# Fitting a minibinder to the HigB toxin

How do you bind a surface that is both charged and greasy? Our target is a HigB family toxin from a type II toxin-antitoxin system, and this site sets arginines and lysines right beside aromatic and aliphatic side chains. Charges need water or a partner, hydrophobic groups prefer to be covered, and a binder has to reconcile the two.

All the structures and binding effects here are computed predictions, and none is an experimental finding.

Here is the target: MRIVSHRKLKEFYETKGYEDSRIALERWYDIAEKAEWKNLSDIKVDFLSVDYVGNQHYVFNIRGNNYRLVVVVKFTIGYVFIRWVGTHKDYDKIDCSTI

And here is our starting design, a helical minibinder of 85 residues: QNLAGASLEEMERAFAAEFEEYIRTGNISRIQRFIRENARYIRSPRELRRILAAMEASVRDPEEHEDSLDEAAELLIDEWERNNQ

Folding the sequences together gives this model.
């Protein structure tokens, strides 16, 4: 997939307190960048715990249950837009289907 | 510019030129208007991917312009999908 953008991941794990997300986020990025996902089932082969939350939005668990990554996936063109990355606690405060 | 009847190559050049202009001037409103007016002429997901690649290729250092490229790509994809919904 074409991932838009790695910089949002880098800014997050370079933030004080979130450094332990780096390895898991970089692994997610490497897998997603090399993947050719055509549907949710393809994503689940790589990331079993991925959730569809509506409006083309998908939620990944990063470093177990510590972090959430919210993306929009455009399967037809092979693009992934990174919308939000944060802690599990902060995830409960957002409307993940509209970000 | 109106891209009605344009070839893929003509569309690639036009979107790349508008992206170059956006990078040079910072004028987001100009490229937004161009996208709104012309995304409807992109005929397939394949053509859309070619045009997006042409925009990325139009800059010498794509990493230096990653945010601008990502923003323009998202605007174009969203407008194209709106026209094909």
């Amino acid at each position: 997939m074409r991932i838009v953008s790695h910089r949002k991941l880098k800014e997050f794990y370079e933030t004080k307190g979130y450094e332990d997300s780096r390895i898991a986020l970089e692994r997610w990025y490497d897998i997603a960048e090399k993947a050719e996902w055509k549907n949710l089932s393809d994503i689940k082969v790589d990331f079993l715990s991925v959730d569809y939350v509506g409006n083309q939005h998908y939620v990944f668990n990063i470093r177990g249950n510590n972090y959430r990554l919210v993306v929009v996936v455009k399967f037809t063109i092979g693009y992934v837009f990174i919308r939000w990355v944060g802690t599990h606690k902060d995830y409960d405060k957002i409307d993940c289907s509209t970000i | 510019q109106n891209l009605a009847g344009a070839s893929l190559e003509e569309m690639e050049r036009a979107f790349a030129a508008e992206f170059e202009e956006y990078i040079r001037t910072g004028n987001i409103s100009r490229i937004q208007r161009f996208i709104r007016e012309n995304a409807r002429y992109i005929r397939s997901p394949r053509e859309l991917r070619r045009i997006l690649a042409a925009m990325e290729a139009s800059v010498r250092d794509p990493e230096e312009h990653e945010d601008s490229l990502d923003e323009a790509a998202e605007l174009l994809i969203d407008e194209w999908e709106r026209n094909n919904q």

The binder meets the target with its third and fourth helices. We compare each variant with the template, meaning the best design so far.

## E56D

We begin on helix 3, where the binder's Glu56 forms a salt bridge with the target's Arg2. Shortening it to aspartate is predicted to leave affinity essentially unaltered. Asp56 still reaches Arg2, so the pairing seems to tolerate either length. We keep Glu56.

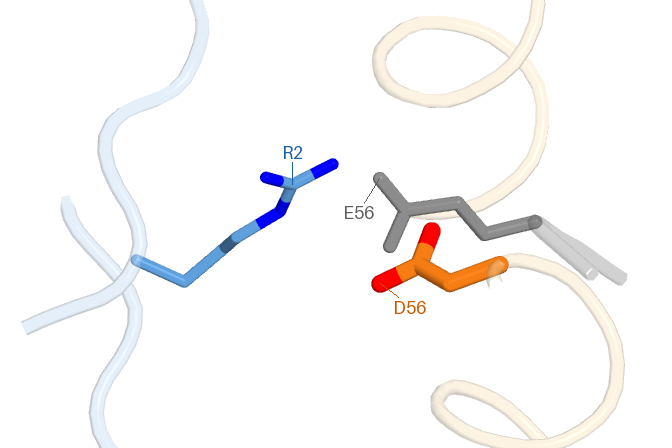
The E56D swap beside target Arg2, with the old side chain in gray, the new one in orange and the target residue in blue. Each close-up shows one of several predicted models, with close polar atoms joined by dashes; the text counts only contacts that most of the models share.

## I77L

On helix 4, the binder's Ile77 rests against the target's Lys74, Tyr79, Phe81 and its own Ile77. With leucine here, predicted binding deteriorates. Leu77 holds on to target Lys74 and Ile77 but loses the aromatic rings. These side chains are isomers, so shape is the likely issue, and isoleucine stays.

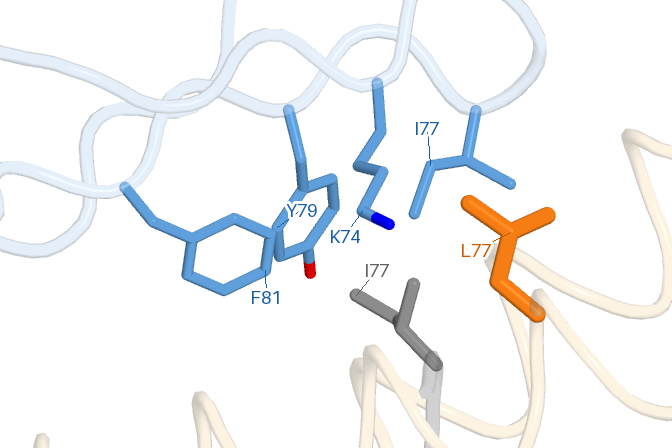
The binder's I77L swap among target Lys74, Ile77, Tyr79 and Phe81.

## A73Y

One turn back, the binder's Ala73 just grazes target Tyr79. We try tyrosine, and predicted affinity worsens. Tyr73 does reach target Val4 and Phe81, and binder Trp80 now meets target Thr76. Those added contacts don't explain the loss, though the ring may be too bulky for the helix to sit comfortably. We keep alanine.

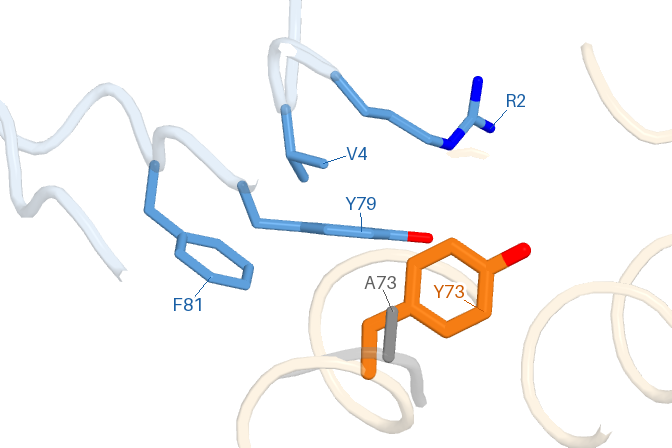
A73Y with target Arg2, Val4, Tyr79 and Phe81.

## P45S

The binder's Pro45, in helix 3, leans on Thr76 in a target loop. Following a swap to serine, computed affinity falls sharply relative to the template. The variant cannot be placed reliably on the target, so we have no contacts to read. Proline restricts the backbone, and that rigidity may help position the helix. Pro45 remains.

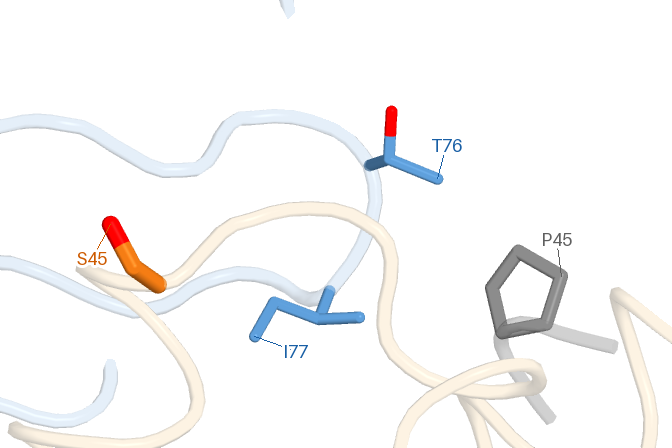
P45S near target Thr76 and Ile77, with the variant laid onto the earlier design's pose.

## E81W

The binder's Glu81, on helix 4, lies along target Lys74 and pairs with its charge. The tryptophan variant's predicted affinity drops steeply. Again, no trustworthy arrangement emerges. The lost charge or the added bulk could be responsible, and this swap cannot separate them. We keep glutamate.

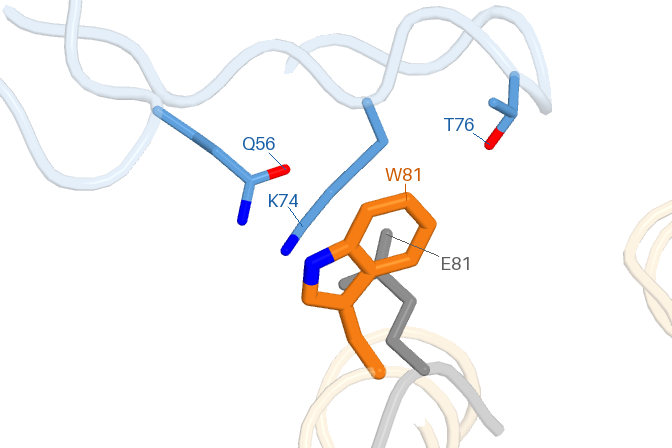
E81W alongside target Gln56, Lys74 and Thr76.

## I77M

Let's return to the binder's Ile77, nestled against target Lys74, Ile77, Tyr79 and Phe81. The prediction for methionine is impaired binding. Its placement is uncertain, but taken with leucine, it suggests that hydrophobicity alone is insufficient and that isoleucine's stiffer, beta-branched shape suits this patch. The template stands.

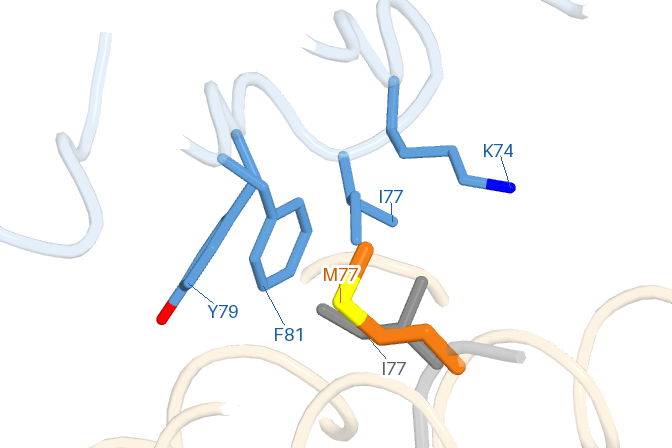
The binder's I77M swap with target Lys74, Ile77, Tyr79 and Phe81.

## D78W

Next door, the binder's Asp78 makes a salt bridge to target Lys74. Changing it to tryptophan does not appreciably alter modelled affinity. The indole lies against target Val72, Lys74 and Phe81, so new packing plausibly makes up for the missing ion pair. With no clear gain, Asp78 stays.

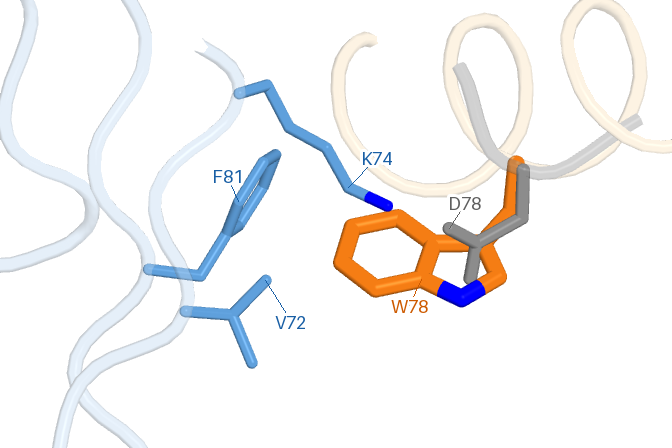
D78W beside target Val72, Lys74 and Phe81.

## L8V

Over on helix 1, the binder's Leu8 has no lasting contact with the target. After a swap to valine, predicted binding remains comparable. Val8 doesn't engage the target either, which probably explains the indifference. We retain leucine.

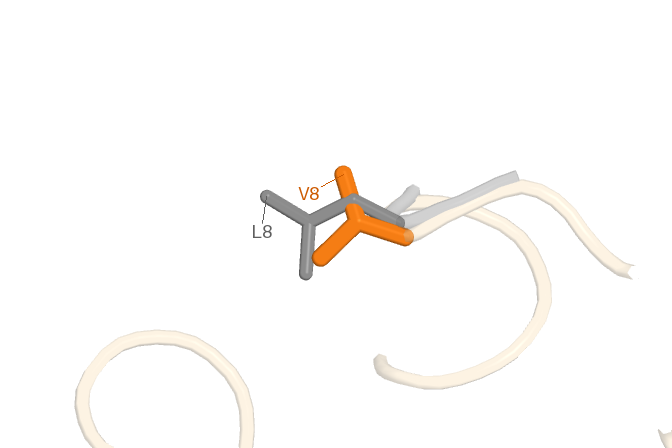
L8V, with no target residue close enough to be drawn.

## D67Y

Back on helix 4, the binder's Asp67 pairs with Arg7 on a target helix. We put in tyrosine, and expected affinity is maintained. The salt bridge goes and Tyr67 only brushes target Glu11, while binder Glu66 gains a hydrogen bond to target Ser5. That bond may compensate, or the bridge may have been worth little. Asp67 stays.

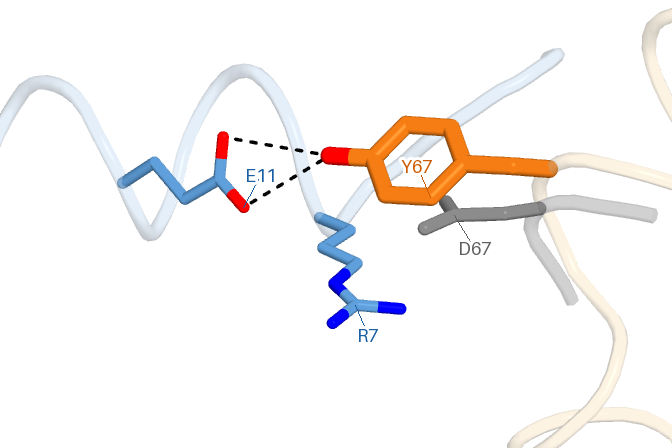
D67Y with target Arg7 and Glu11.

## L69E

The binder's Leu69, also on helix 4, makes only glancing contact with target Arg2. With glutamate there, computed affinity stays level with the template's. You might expect a new salt bridge, but Glu69 finds no steady partner. Being near an arginine is apparently not enough, and we keep leucine.

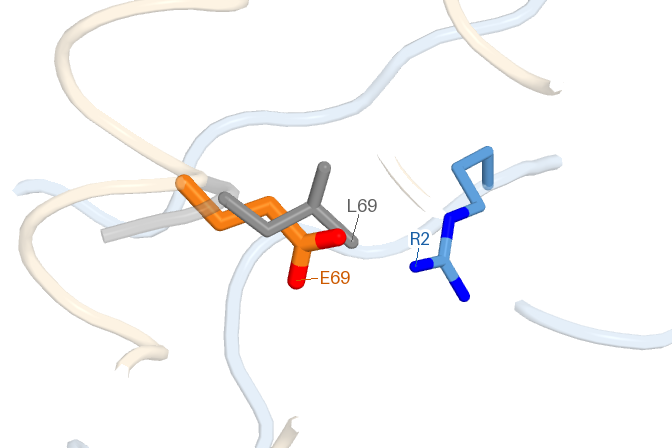
L69E near target Arg2.

## E66D

The binder's Glu66, on helix 4, rests on Ser5 in a target loop. The aspartate variant's predicted affinity increases. Asp66 still touches Ser5, but also hydrogen-bonds to it and forms a salt bridge with target Arg7. The shorter side chain probably holds its carboxylate where it can serve both.

Other contacts rearrange too. Binder Asp67 pairs with target Lys8, binder Asp70 trades target Val4 for Phe81 and Arg83, and binder Glu81 lets go of target Lys74. E66D enters the template.

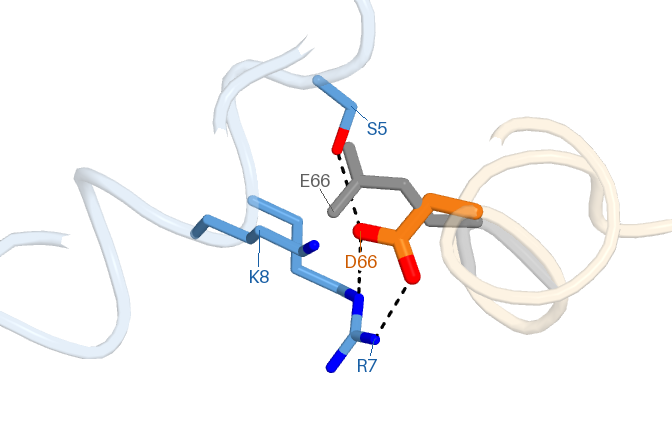
E66D with target Ser5, Arg7 and Lys8, the old binder laid onto the new pose.

## D70S

One turn along, the binder's Asp70 now touches target Phe81 and forms a salt bridge with target Arg83. For serine, the prediction is improved binding. Ser70 keeps Phe81 and gives up the bridge. Binder Glu74 also loses its hold on target Lys74, and binder Ile77 slips off target Tyr79.

The contacts alone don't explain the gain. One possibility is that stripping water from a carboxylate beside an aromatic ring costs more than the bridge repays. We carry D70S forward with E66D.

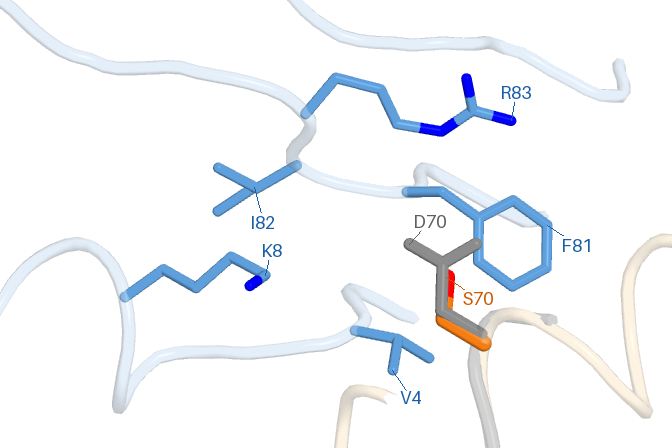
D70S among target Val4, Lys8, Phe81, Ile82 and Arg83.

## L75E

The binder's Leu75 belongs to helix 4 but makes no persistent target contact. Changing it to glutamate leaves predicted affinity about where it was. Glu75 has no regular partner either, so extra negative charge by itself seems to offer little. Leucine stays.

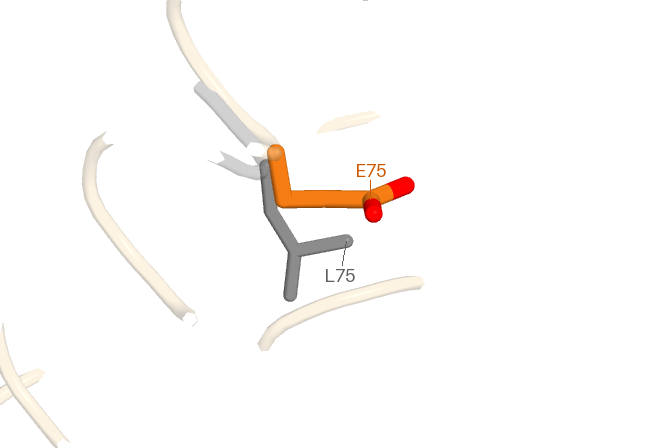
L75E, with no target residue near enough to show.

## S70A

The binder's Ser70 sits against target Phe81, and alanine removes its hydroxyl. Modelled binding remains comparable. Ala70 still meets Phe81. Binder Asp66 and Asp67 gain contacts with target Arg7, binder Ile77 regains target Tyr79, and binder Leu69 loses a contact with target Val4.

The hydroxyl looks dispensable, which suggests that serine helps by being small and uncharged. We keep Ser70.

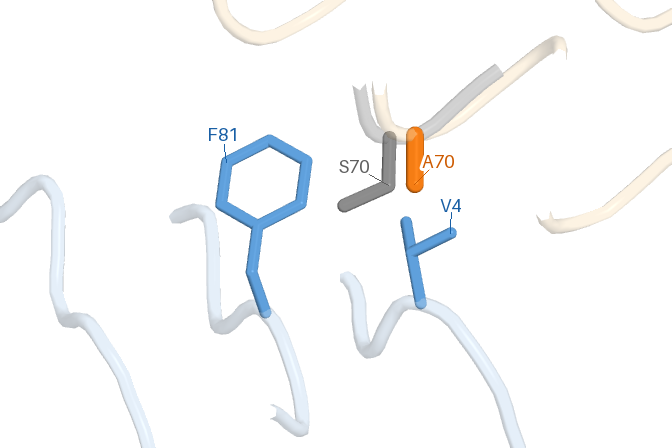
S70A beside target Val4 and Phe81.

## E74V

Further along helix 4, the binder's Glu74 lies on target Phe81 and pairs with target Arg83. We swap in valine, and predicted affinity improves. Val74 has no charge to pair, and settles against Phe81 and target Lys74. Hydrogen bonds also appear from binder Asp78 to target Gln56, and from binder Glu81 to target Thr76.

As at position 70, the surroundings of Phe81 seem to prefer a compact, neutral neighbour to an acid. E74V joins the template.

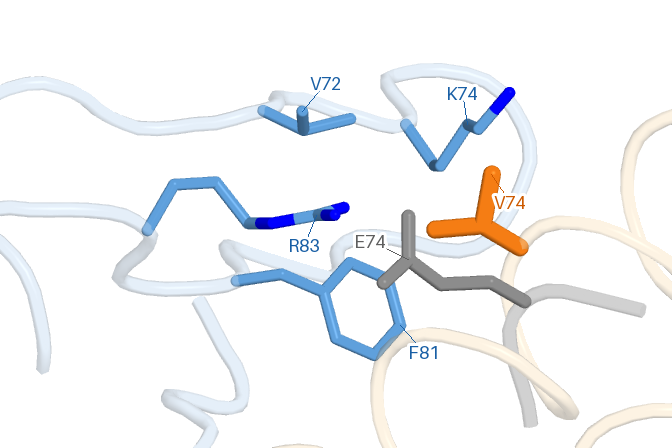
E74V with target Val72, Lys74, Phe81 and Arg83.

## L52D

On helix 3, the binder's Leu52 lies against the ring of target Tyr79. Following a swap to aspartate, expected affinity falls far below the template's. Asp52 makes no stable contact, and the binder shifts. Its Leu48, Glu56 and Glu63 lose contacts with target Ile77, Arg2 and Arg7, respectively, while its Glu9, Glu12 and Phe15 arrive at target Thr76, Ile77 and Tyr79.

Leu52 probably serves as a hydrophobic anchor that a short, charged side chain cannot replace. We keep it.

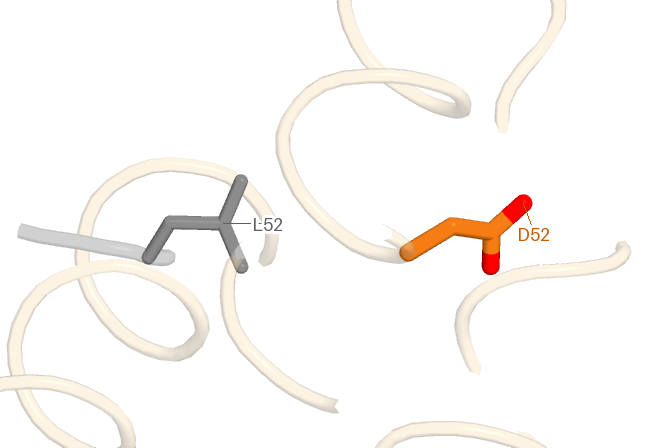
L52D, with the old binder laid onto the new pose and no target residue close enough to be drawn.

## A73Y on the E66D+D70S+E74V template

In this template, the binder's Ala73 touches target Phe81. The tyrosine variant's predicted affinity decreases greatly. Tyr73 contacts target Tyr79 and Phe81, while binder Leu69 comes away from target Val4. Tyrosine is thus disfavored in both backgrounds, plausibly because its bulk keeps helix 4 from settling against the target's strands. Alanine stays.

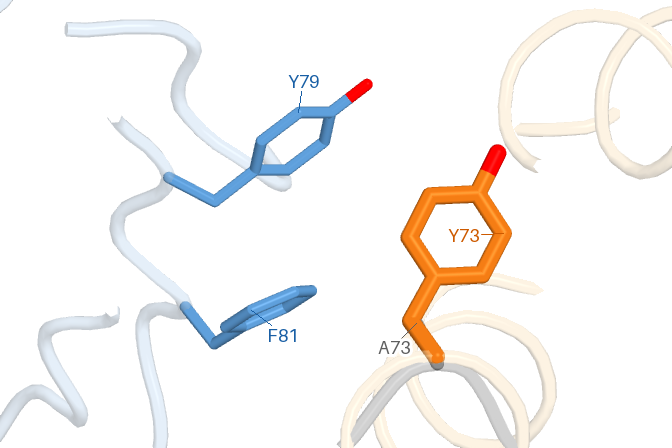
A73Y beside target Tyr79 and Phe81.

## E66D+D70S+E74V

The best design overall carries E66D+D70S+E74V. It is predicted to bind far better than the start, and its interface is modelled with confidence.

Here is its sequence: QNLAGASLEEMERAFAAEFEEYIRTGNISRIQRFIRENARYIRSPRELRRILAAMEASVRDPEEHDDSLSEAAVLLIDEWERNNQ

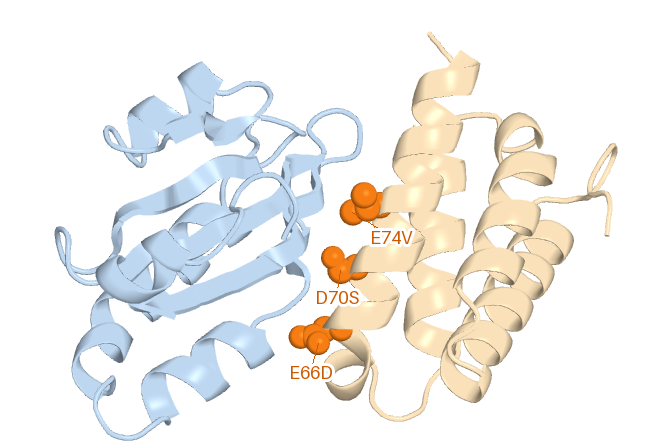
The whole final complex, with the target in pale blue, the binder in pale orange and the side chains of E66D+D70S+E74V as orange spheres.

So what does this target want? At the centre, around target Phe81, the predictions favor a compact, uncharged face on helix 4: serine or alanine at binder position 70, alanine at 73, valine at 74 and isoleucine at 77. Helix 3 extends the hydrophobic cover, with Leu52 on target Tyr79, and Leu48 and Arg49 on target Ile77, although those last two go untested.

Around that centre, they favor acids that reach polar partners. Binder Asp66 engages target Ser5 and Arg7, and either acid at binder position 56 pairs with target Arg2. Binder Asp67 meets target Lys8, and binder Asp78 meets target Gln56 and Lys74, though each accepts an aromatic replacement in the starting design.

The predictions argue against large rings at binder positions 73 and 81, aspartate at 52, leucine or methionine at 77, and trading Pro45 for serine. They also caution against keeping a salt bridge for its own sake: beside target Phe81, compact neutral side chains are expected to bind better than acids, even when those acids have a partner.